Substitutions in a nanobody against a DUF1904 protein

The target is a DUF1904 domain-containing protein from Pseudobdellovibrionaceae: MPHIRIRSLSDSAVQDLSASLPTELAKILNTPEDNFTIEKIATTFYRHGKSLPDGEGDPMIEFLWFDRGSEIRDAAAKKVTDLVRQHTTSEYIAVVFANLPPDHYYENGVKF

The starting nanobody, numbered sequentially along its chain like the target, is: EVQLVESGGGLVQAGGSLRLSCVASGIKLSRYEVAWYRQPPGNERDWVATIYRTKLYYADSVKGRFTVSRDNAKNTLYLQMNSLEPEDTATYYCWDYVRNIWGQGTLVTVSS

Modelled complex:
């Protein structure tokens, strides 16, 4: 953790971000790069009766993570926005944080 | 009621050794990520060493001199500090990544 979900970017953009996001975010979170998992979620957005096929909506980046406080969250949001800006012409990039309760995370059936 | 408590600090001559302990109570120490940080007098907190799952990471300034370990049965994180230098003088803190909680610290003073 963090687990990062990316909507409305191309496969190649997510591939590039999968190299840069862990490197830059590990510095901000003070944790190894191995801590980051990234997935692309193929998404069709709908706006005012029109479909926006995968890759054509505004980018949305969602963190599933353990709460780090507002200072680290703000720094992470800015860094993600700066990196994603390099892969889109959209006016808007959304970054969303969903906090996990610490005792709700398990690996191989073991609470972490 | 959840806390981390460091101990084992003290005054030691340069070239000496100390072993720090961090005992968790009210929770099990995270198997995911636990770390040691230090705050030199009048300076910011610096990273020292991390256990991330089964991997060990060290700051360059302590590699080869410090060893981080844990005993899950005792719910304790350790820092073995060898070949101590005056620049190692600091308050040492343990940190649980998942819960984002810190101990109160233990002072290490290395005299020349």
């Amino acid at each position: 953790m963090p687990h990062i979900r990316i909507r409305s970017l191309s496969d190649s953009a997510v591939q590039d971000l999968s190299a840069s996001l862990p490197t830059e975010l590990a510095k901000i979170l003070n944790t190894p790069e191995d801590n980051f998992t990234i997935e692309k979620i193929a998404t069709t957005f709908y706006r005012h009766g029109k479909s926006l096929p995968d890759g054509e909506g505004d980018p949305m980046i969602e963190f599933l993570w353990f709460d780090r406080g507002s200072e680290i969250r703000d720094a992470a949001a800015k860094k993600v926005t700066d990196l994603v800006r390099q892969h889109t012409t959209s006016e808007y990039i959304a970054v969303v944080f969903a906090n996990l309760p610490p005792d709700h995370y398990y690996e191989n059936g073991v609470k972490f | 009621e959840v806390q981390l408590v460091e101990s084992g600090g003290g005054l030691v001559q340069a070239g000496g050794s100390l072993r720090l302990s961090c005992v968790a109570s009210g929770i099990k120490l995270s198997r995911y990520e636990v770390a040691w940080y230090r705050q030199p007098p009048g300076n910011e907190r610096d990273w020292v060493a991390t256990i991330y799952r089964t991997k060990l990471y060290y700051a360059d300034s302590v590699k080869g001199r410090f060893t981080v370990s844990r005993d899950n049965a005792k719910n304790t994180l350790y820092l073995q500090m060898n070949s101590l230098e005056p620049e190692d003088t600091a308050t040492y803190y343990c940190w649980d990544y998942v819960r984002n909680i810190w101990g109160q610290g233990t002072l290490v003073t290395v005299s020349s």

All structures and binding outcomes here come from computational prediction and have not been measured.

1. What does R53Y do in the binder's CDR2? It is predicted to weaken binding. In the parent, here the starting design, R53 forms a salt bridge with target E107. The variant cannot be placed on the target with confidence, so its contacts are unknown. Tyrosine has no positive charge to offer the glutamate, which probably accounts for the loss.

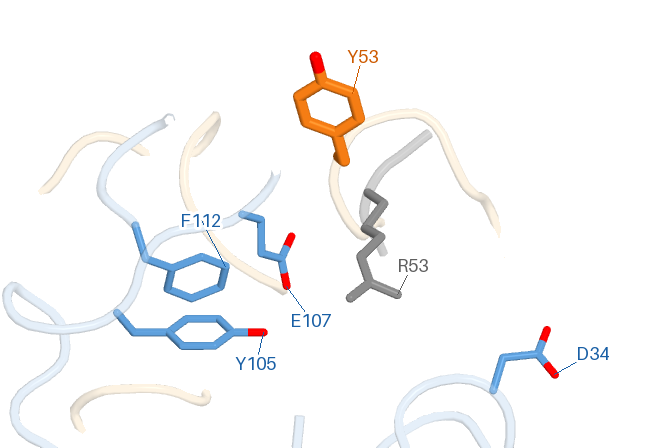
R53Y near target D34, Y105, E107 and F112, with the old side chain in gray, the new one in orange and the target in blue. Dashes in these pictures mark polar contacts in a single prediction; some don't hold up in repeat predictions, and the text doesn't count them.

2. How does R53H fare at the same position? This substitution is expected to hurt as well, and it yields no reliable bound structure. Histidine is shorter than arginine and mostly uncharged at neutral pH. Both replacements suggest that target E107 needs a long, positive partner.

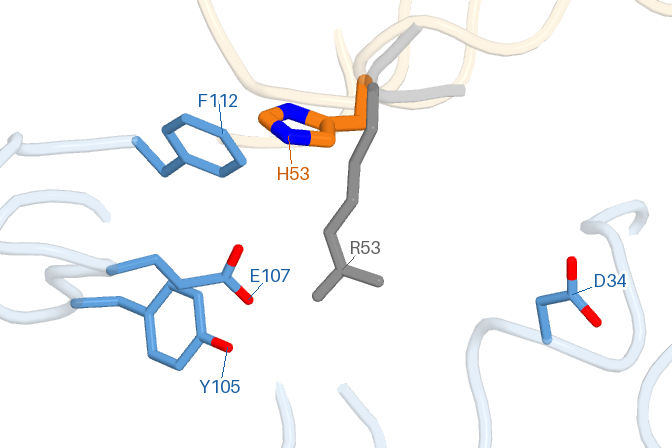
R53H laid onto the parent's pose, near target D34, Y105, E107 and F112.

3. What follows from Y57S, also in CDR2? Binding is predicted to weaken. The parent's Y57 rests against target P32 and hydrogen-bonds to target D34, while the variant's placement is uncertain. Serine keeps a hydroxyl, but it probably cannot reach as far, and it has no ring to cover the proline.

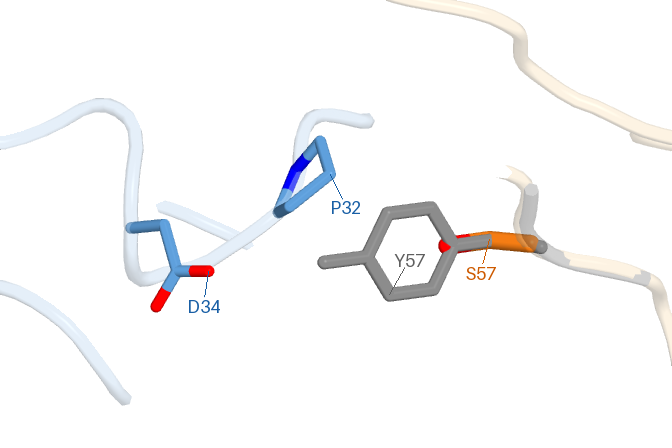
Y57S laid onto the parent's pose, beside target P32 and D34.

4. What is the effect of E33F in CDR1? Predicted binding stays about the same. Binder E33 touches and hydrogen-bonds to target T31, whereas the phenylalanine spreads across target T31, P32, N35 and F112. Binder V98 also gains contact with target F112. However, binder Y32 loses its hydrogen bonds to target N35 and the M1 backbone, along with its packing against M1. The gains and losses appear to cancel, and the parent is kept.

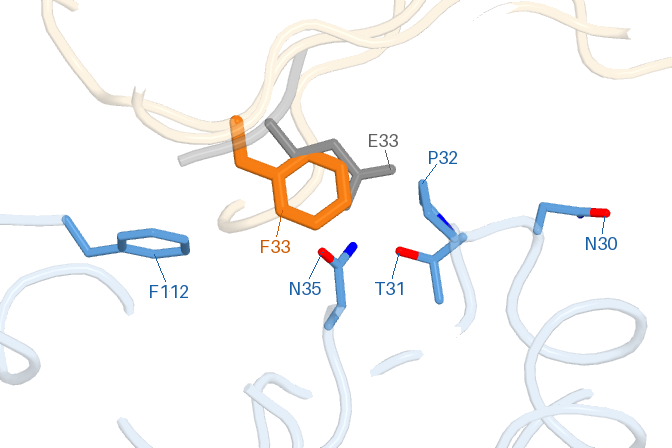
E33F among target N30, T31, P32, N35 and F112.

5. Where does Y57L leave the design? Leucine is expected to hurt, and no dependable pose emerges. It could offer target P32 a nonpolar surface, but it cannot hydrogen-bond to target D34. Taken with Y57S, this suggests that the position benefits from having tyrosine's ring and hydroxyl together.

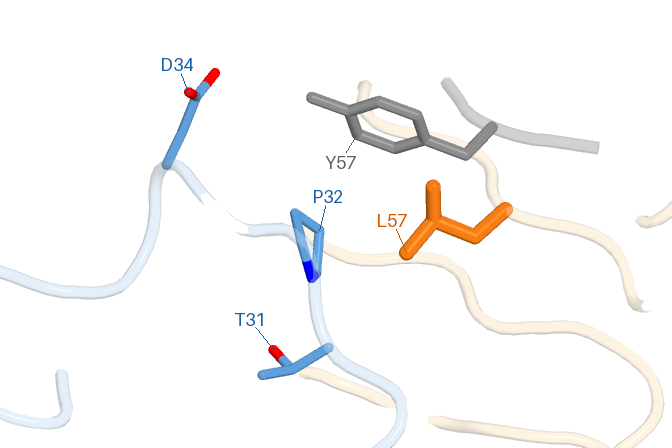
Y57L beside target T31, P32 and D34.

6. What happens with N100Q in CDR3? The variant is predicted to bind more weakly. Binder N100 only grazes target D67 and R68, yet lengthening it by one methylene leaves the complex without a trustworthy pose. Such light contacts do not explain the result.

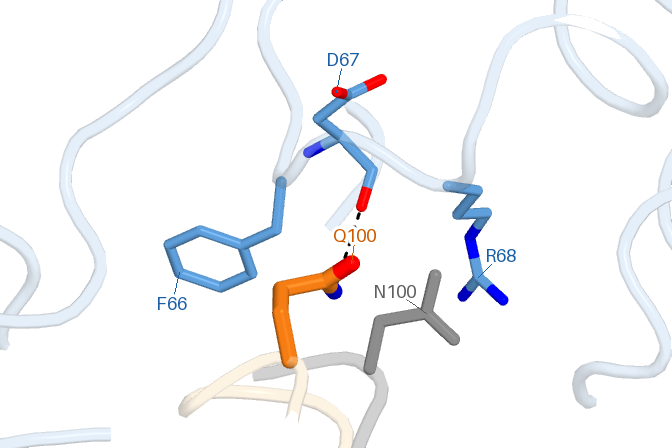
N100Q near target F66, D67 and R68.

7. How does Y32F/R99Y, spanning CDR1 and CDR3, compare with the parent? The pair is predicted to make little difference and is not carried forward. Binder Y32 lies against target M1, N35, F66, Y105 and F112, with hydrogen bonds to N35 and the M1 backbone. Phenylalanine, lacking the hydroxyl, keeps only the packing with N35 and F112. Binder Y99 touches target P102 as the arginine did. Elsewhere, binder V98 gains target F112, and binder Y57 loses its bond to target D34. The lost bonds seem dispensable in this combination, although one substitution could be masking the other.

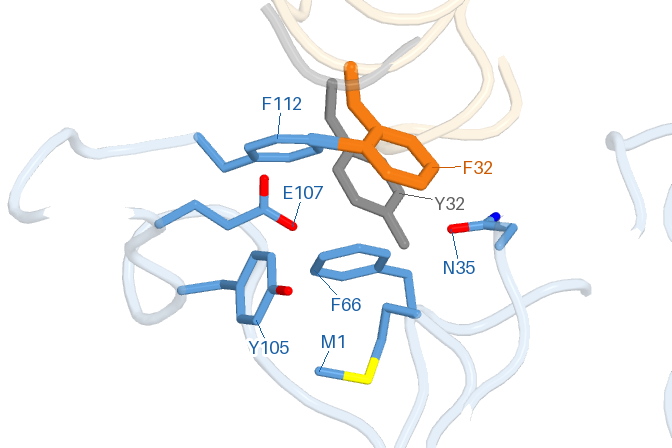
Y32F amid target M1, N35, F66, Y105, E107 and F112.

8. What does Y97L do in CDR3? It is predicted to weaken binding. The parent's Y97 contacts target T31 and R68, hydrogen-bonds to target N35 and the M1 backbone, and bonds to R68 through its own backbone. The variant has no well-defined placement. Leucine's side chain cannot form hydrogen bonds, so it probably suits this partly polar site poorly.

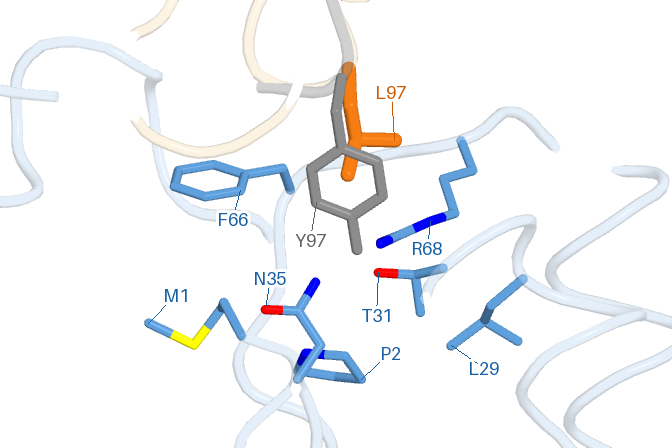
Y97L with target M1, T31, N35, F66 and R68 around it.

9. What comes of S30K in CDR1? Lysine here is expected to hurt. Binder S30 merely brushes target F112, and the variant's bound position is unresolved. A long, charged side chain may be awkward at this spot, but the contacts give no clear reason.

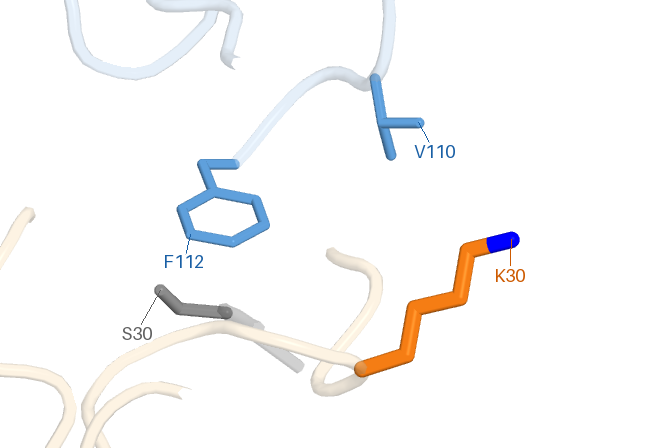
S30K laid onto the parent's pose, near target V110 and F112.

10. How does R31Q/Y52L, in CDR1 and CDR2, turn out? The pair is predicted to strengthen binding, and this variant becomes the parent. Binder R31 leaned on target F112, while the glutamine only skims target V110. Binder L52 keeps the tyrosine's packing with target P32, D34 and N35 but gives up its hydrogen bond to the D34 backbone. Target N35 gains a hydrogen bond from binder E33 and loses one from binder Y97. Smaller side chains may let the loops settle more comfortably, but neither substitution can be credited alone.

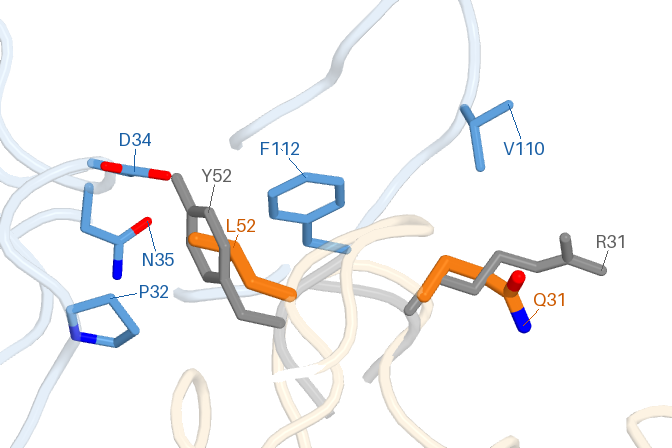
R31Q/Y52L with target P32, D34, N35, V110 and F112.

11. What is the effect of K55P in CDR2 of this parent? It is expected to hurt badly. Binder K55 makes a salt bridge with target D34, and the proline variant cannot be positioned reliably. Proline removes the charge and also constrains the backbone, so the cause could be the lost pairing, a distorted loop or both.

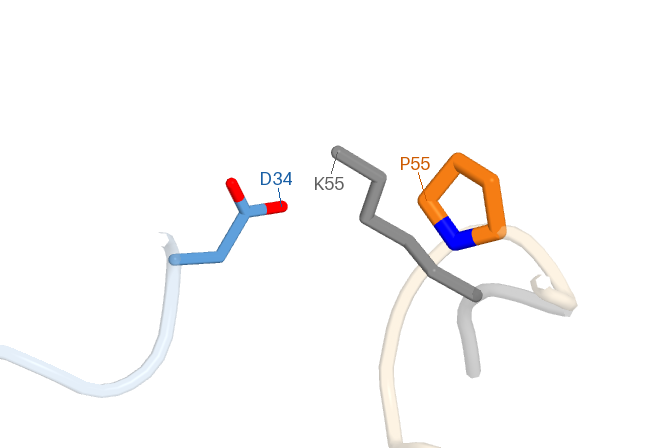
K55P laid onto the parent's pose, beside target D34.

12. How does V98S fare in CDR3? Predicted binding becomes much weaker. Binder V98 nestles against target F66 and P102, whereas the variant has no convincing bound arrangement. A small, polar serine is probably a poor match for these two nonpolar rings.

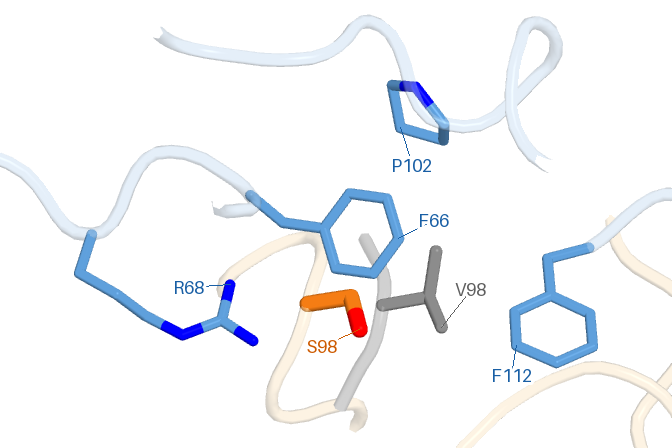
V98S laid onto the parent's pose, near target F66, R68, P102 and F112.

13. What does E33F do when the parent carries R31Q/Y52L? Here it is expected to help, and it is carried forward. Binder E33's hydrogen bonds to target T31 and N35 give way to packing across target T31, P32, N35 and F112. Binder Y32 loses its contact with target N35 and its bond to the M1 backbone. This time, though, binder S30 hydrogen-bonds to the backbone of target F112, while binder Q31 forms a backbone-to-backbone bond with F112 and settles against target V110. This added hold on the target's C-terminus may be why a substitution that was neutral in the starting design now pays off.

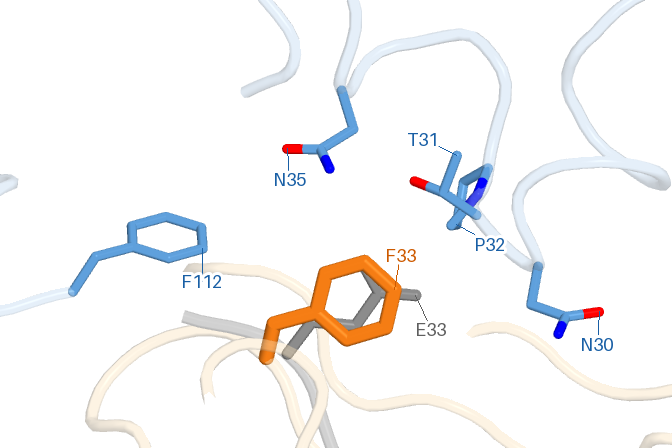
E33F alongside target N30, T31, P32, N35 and F112.

14. What happens when V34G is added in CDR1? It is predicted to strengthen binding, giving a new parent. Neither valine nor glycine makes lasting contact with the target, so the effect is presumably indirect. Binder Y97 gains packing with target T31 and a hydrogen bond to target N35. Meanwhile, binder F33 loses contact with target N35, and binder R53 with target F112. Removing the side chain may give the neighboring loops room to adjust.

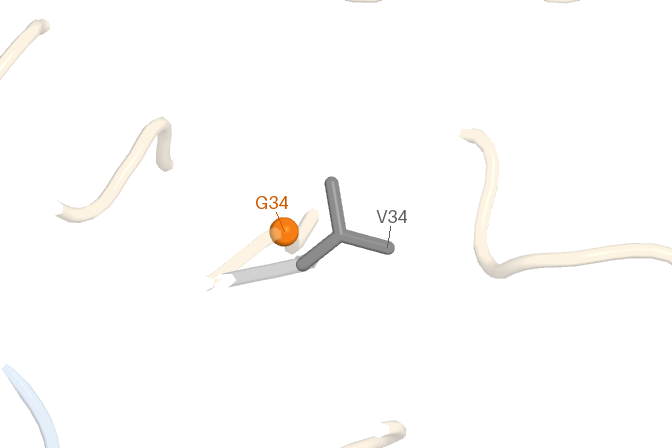
V34G in the binder, with no target residue close enough to be drawn.

15. What follows from L52R in CDR2? Binding is predicted to weaken sharply. Binder L52 sits against target P32, D34 and N35. Arginine still touches D34 and N35, and adds hydrogen bonds to N35 and the D34 backbone, but it leaves P32. Binder Y57 also comes off target P32, binder Q31 off target V110, and binder R53 loses a bond to target N35, although binder S30 gains packing with target F112. The new polar contacts apparently cannot make up for uncovering the proline.

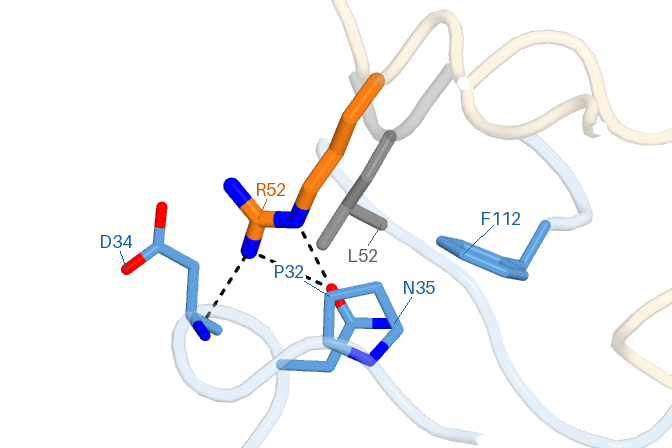
L52R next to target P32, D34, N35 and F112.

16. How does L52N compare with the parent? It is expected to hurt, though less than arginine. Asparagine trades leucine's packing for a hydrogen bond to target N35. Binder T50 and Y57 both lose target P32, and binder V98 loses its backbone bond to target R68. New contacts from binder Y37 to target N30 and from binder W95 to target R68 do not compensate. Tyrosine and leucine at position 52 both cover P32, while arginine and asparagine do not, which suggests that this packing matters more than added hydrogen bonds.

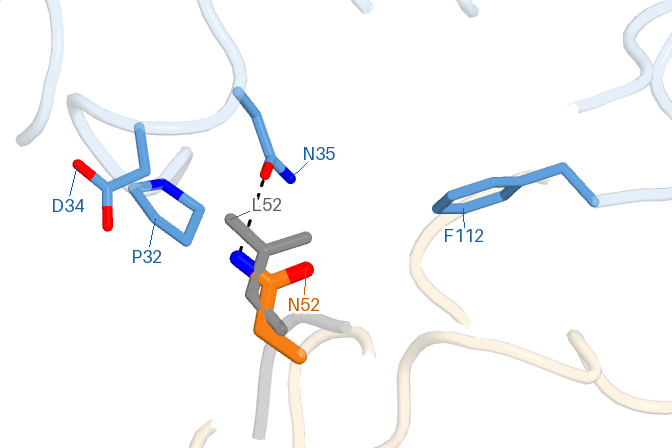
L52N next to target P32, D34, N35 and F112.

17. What does F33W/Y97N do across CDR1 and CDR3? Together the substitutions are predicted to weaken binding. Binder W33 touches target T31, P32 and F112, just as phenylalanine does. Binder N97, however, only grazes target F66, D67, R68 and F112, losing the tyrosine's close packing and its hydrogen bonds to target M1, N35 and R68. Binder V98's backbone bond to target R68 also goes, while binder L52 gains target F112 and binder W95 gains R68. The short asparagine is the likelier cause, but the pair does not isolate it.

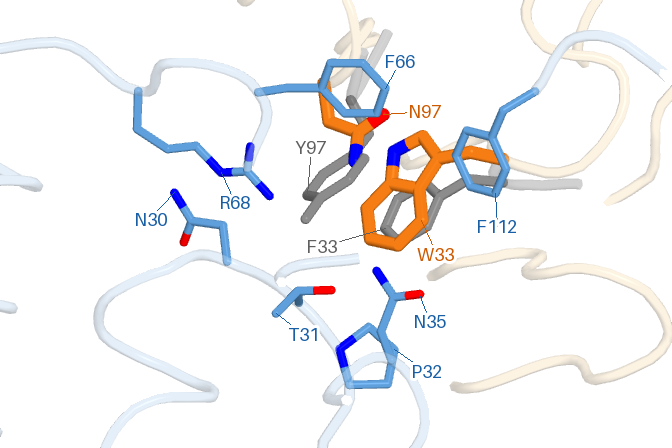
F33W/Y97N among target T31, P32, N35, F66, R68 and F112.

18. Where does Y32H/N100S, again in CDR1 and CDR3, leave the design? It is expected to hurt a great deal. In this parent, binder Y32 lies along target E107, V110 and F112 and bonds to the E107 backbone, whereas histidine retains only F112. Binder S100 swaps asparagine's packing with target R68 for a bond to the target D67 backbone. Binder Y97 and V98 lose their backbone bonds to R68, and binder F33 leaves target P32. New hydrogen bonds join binder Y37 to target N30 and binder Y97 to R68. Both loops seem to sit less snugly, and either substitution could be responsible.

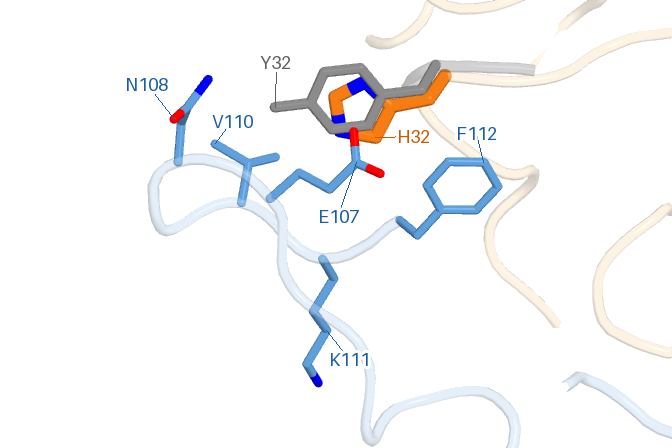
Y32H beside target E107, N108, V110, K111 and F112.

19. What is the outcome of Y97W/R99A in CDR3? The variant is predicted to bind far more weakly. Tryptophan keeps contact with target F66 and R68 but loses tyrosine's hydrogen bonds and its packing with target T31 and F112. Alanine has no persistent contact, whereas binder R99 touches target P102 and forms a salt bridge with target D103. Binder Q31, F33 and W95 lose target V110, P32 and N30, respectively, while binder Y37 gains N30. The missing hydroxyl and the missing charge may both contribute.

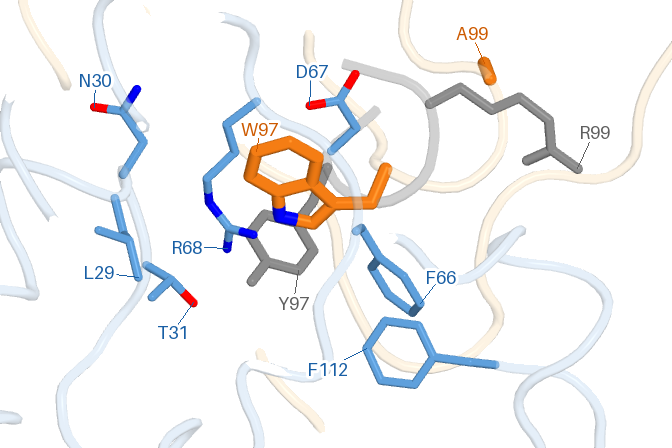
Y97W/R99A with target N30, T31, F66, D67, R68 and F112.

The best design overall is variant 14, which carries R31Q/E33F/V34G/Y52L. It is predicted to bind much more strongly than the starting nanobody, with moderate confidence in the modelled interface. Its sequence is: EVQLVESGGGLVQAGGSLRLSCVASGIKLSQYFGAWYRQPPGNERDWVATILRTKLYYADSVKGRFTVSRDNAKNTLYLQMNSLEPEDTATYYCWDYVRNIWGQGTLVTVSS

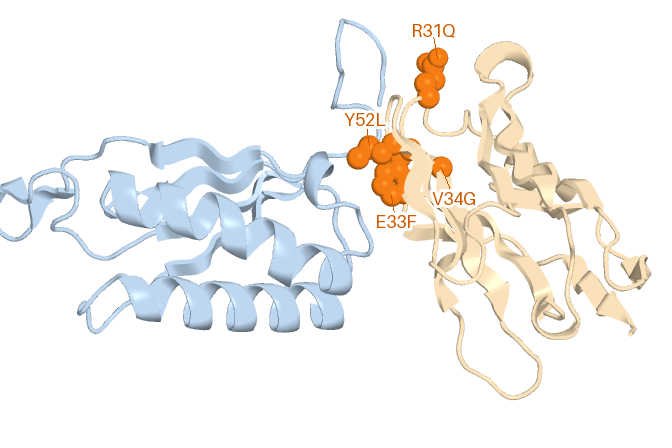
The final complex, with the target in pale blue, the binder in pale orange and the side chains that differ from the start as orange spheres.

Against this target, the predictions favor covering its P32 with nonpolar or aromatic side chains: the binder's F33, L52 and Y57, with T50 alongside. They also favor positive partners for the target's acidic residues, with binder R53 facing E107 and binder K55 facing D34. Binder R99 similarly pairs with target D103, although its contribution is not isolated. In CDR3, the preference is for tyrosine at 97, linking target M1, N35, F66 and R68, for nonpolar valine at 98 against target F66 and P102, and for asparagine at 100. Binder S30, Q31 and Y32 hold the target's C-terminal stretch, and glycine at binder position 34 appears to help indirectly.

The predictions argue against arginine or asparagine at binder position 52, serine at 98, lysine at 30, proline at 55, removing the charge at 53, and replacing either Y57 or Y97. Extra hydrogen bonds do not appear to repay lost packing around target P32, and, as E33F shows, the predicted value of a substitution can depend on the rest of the binder.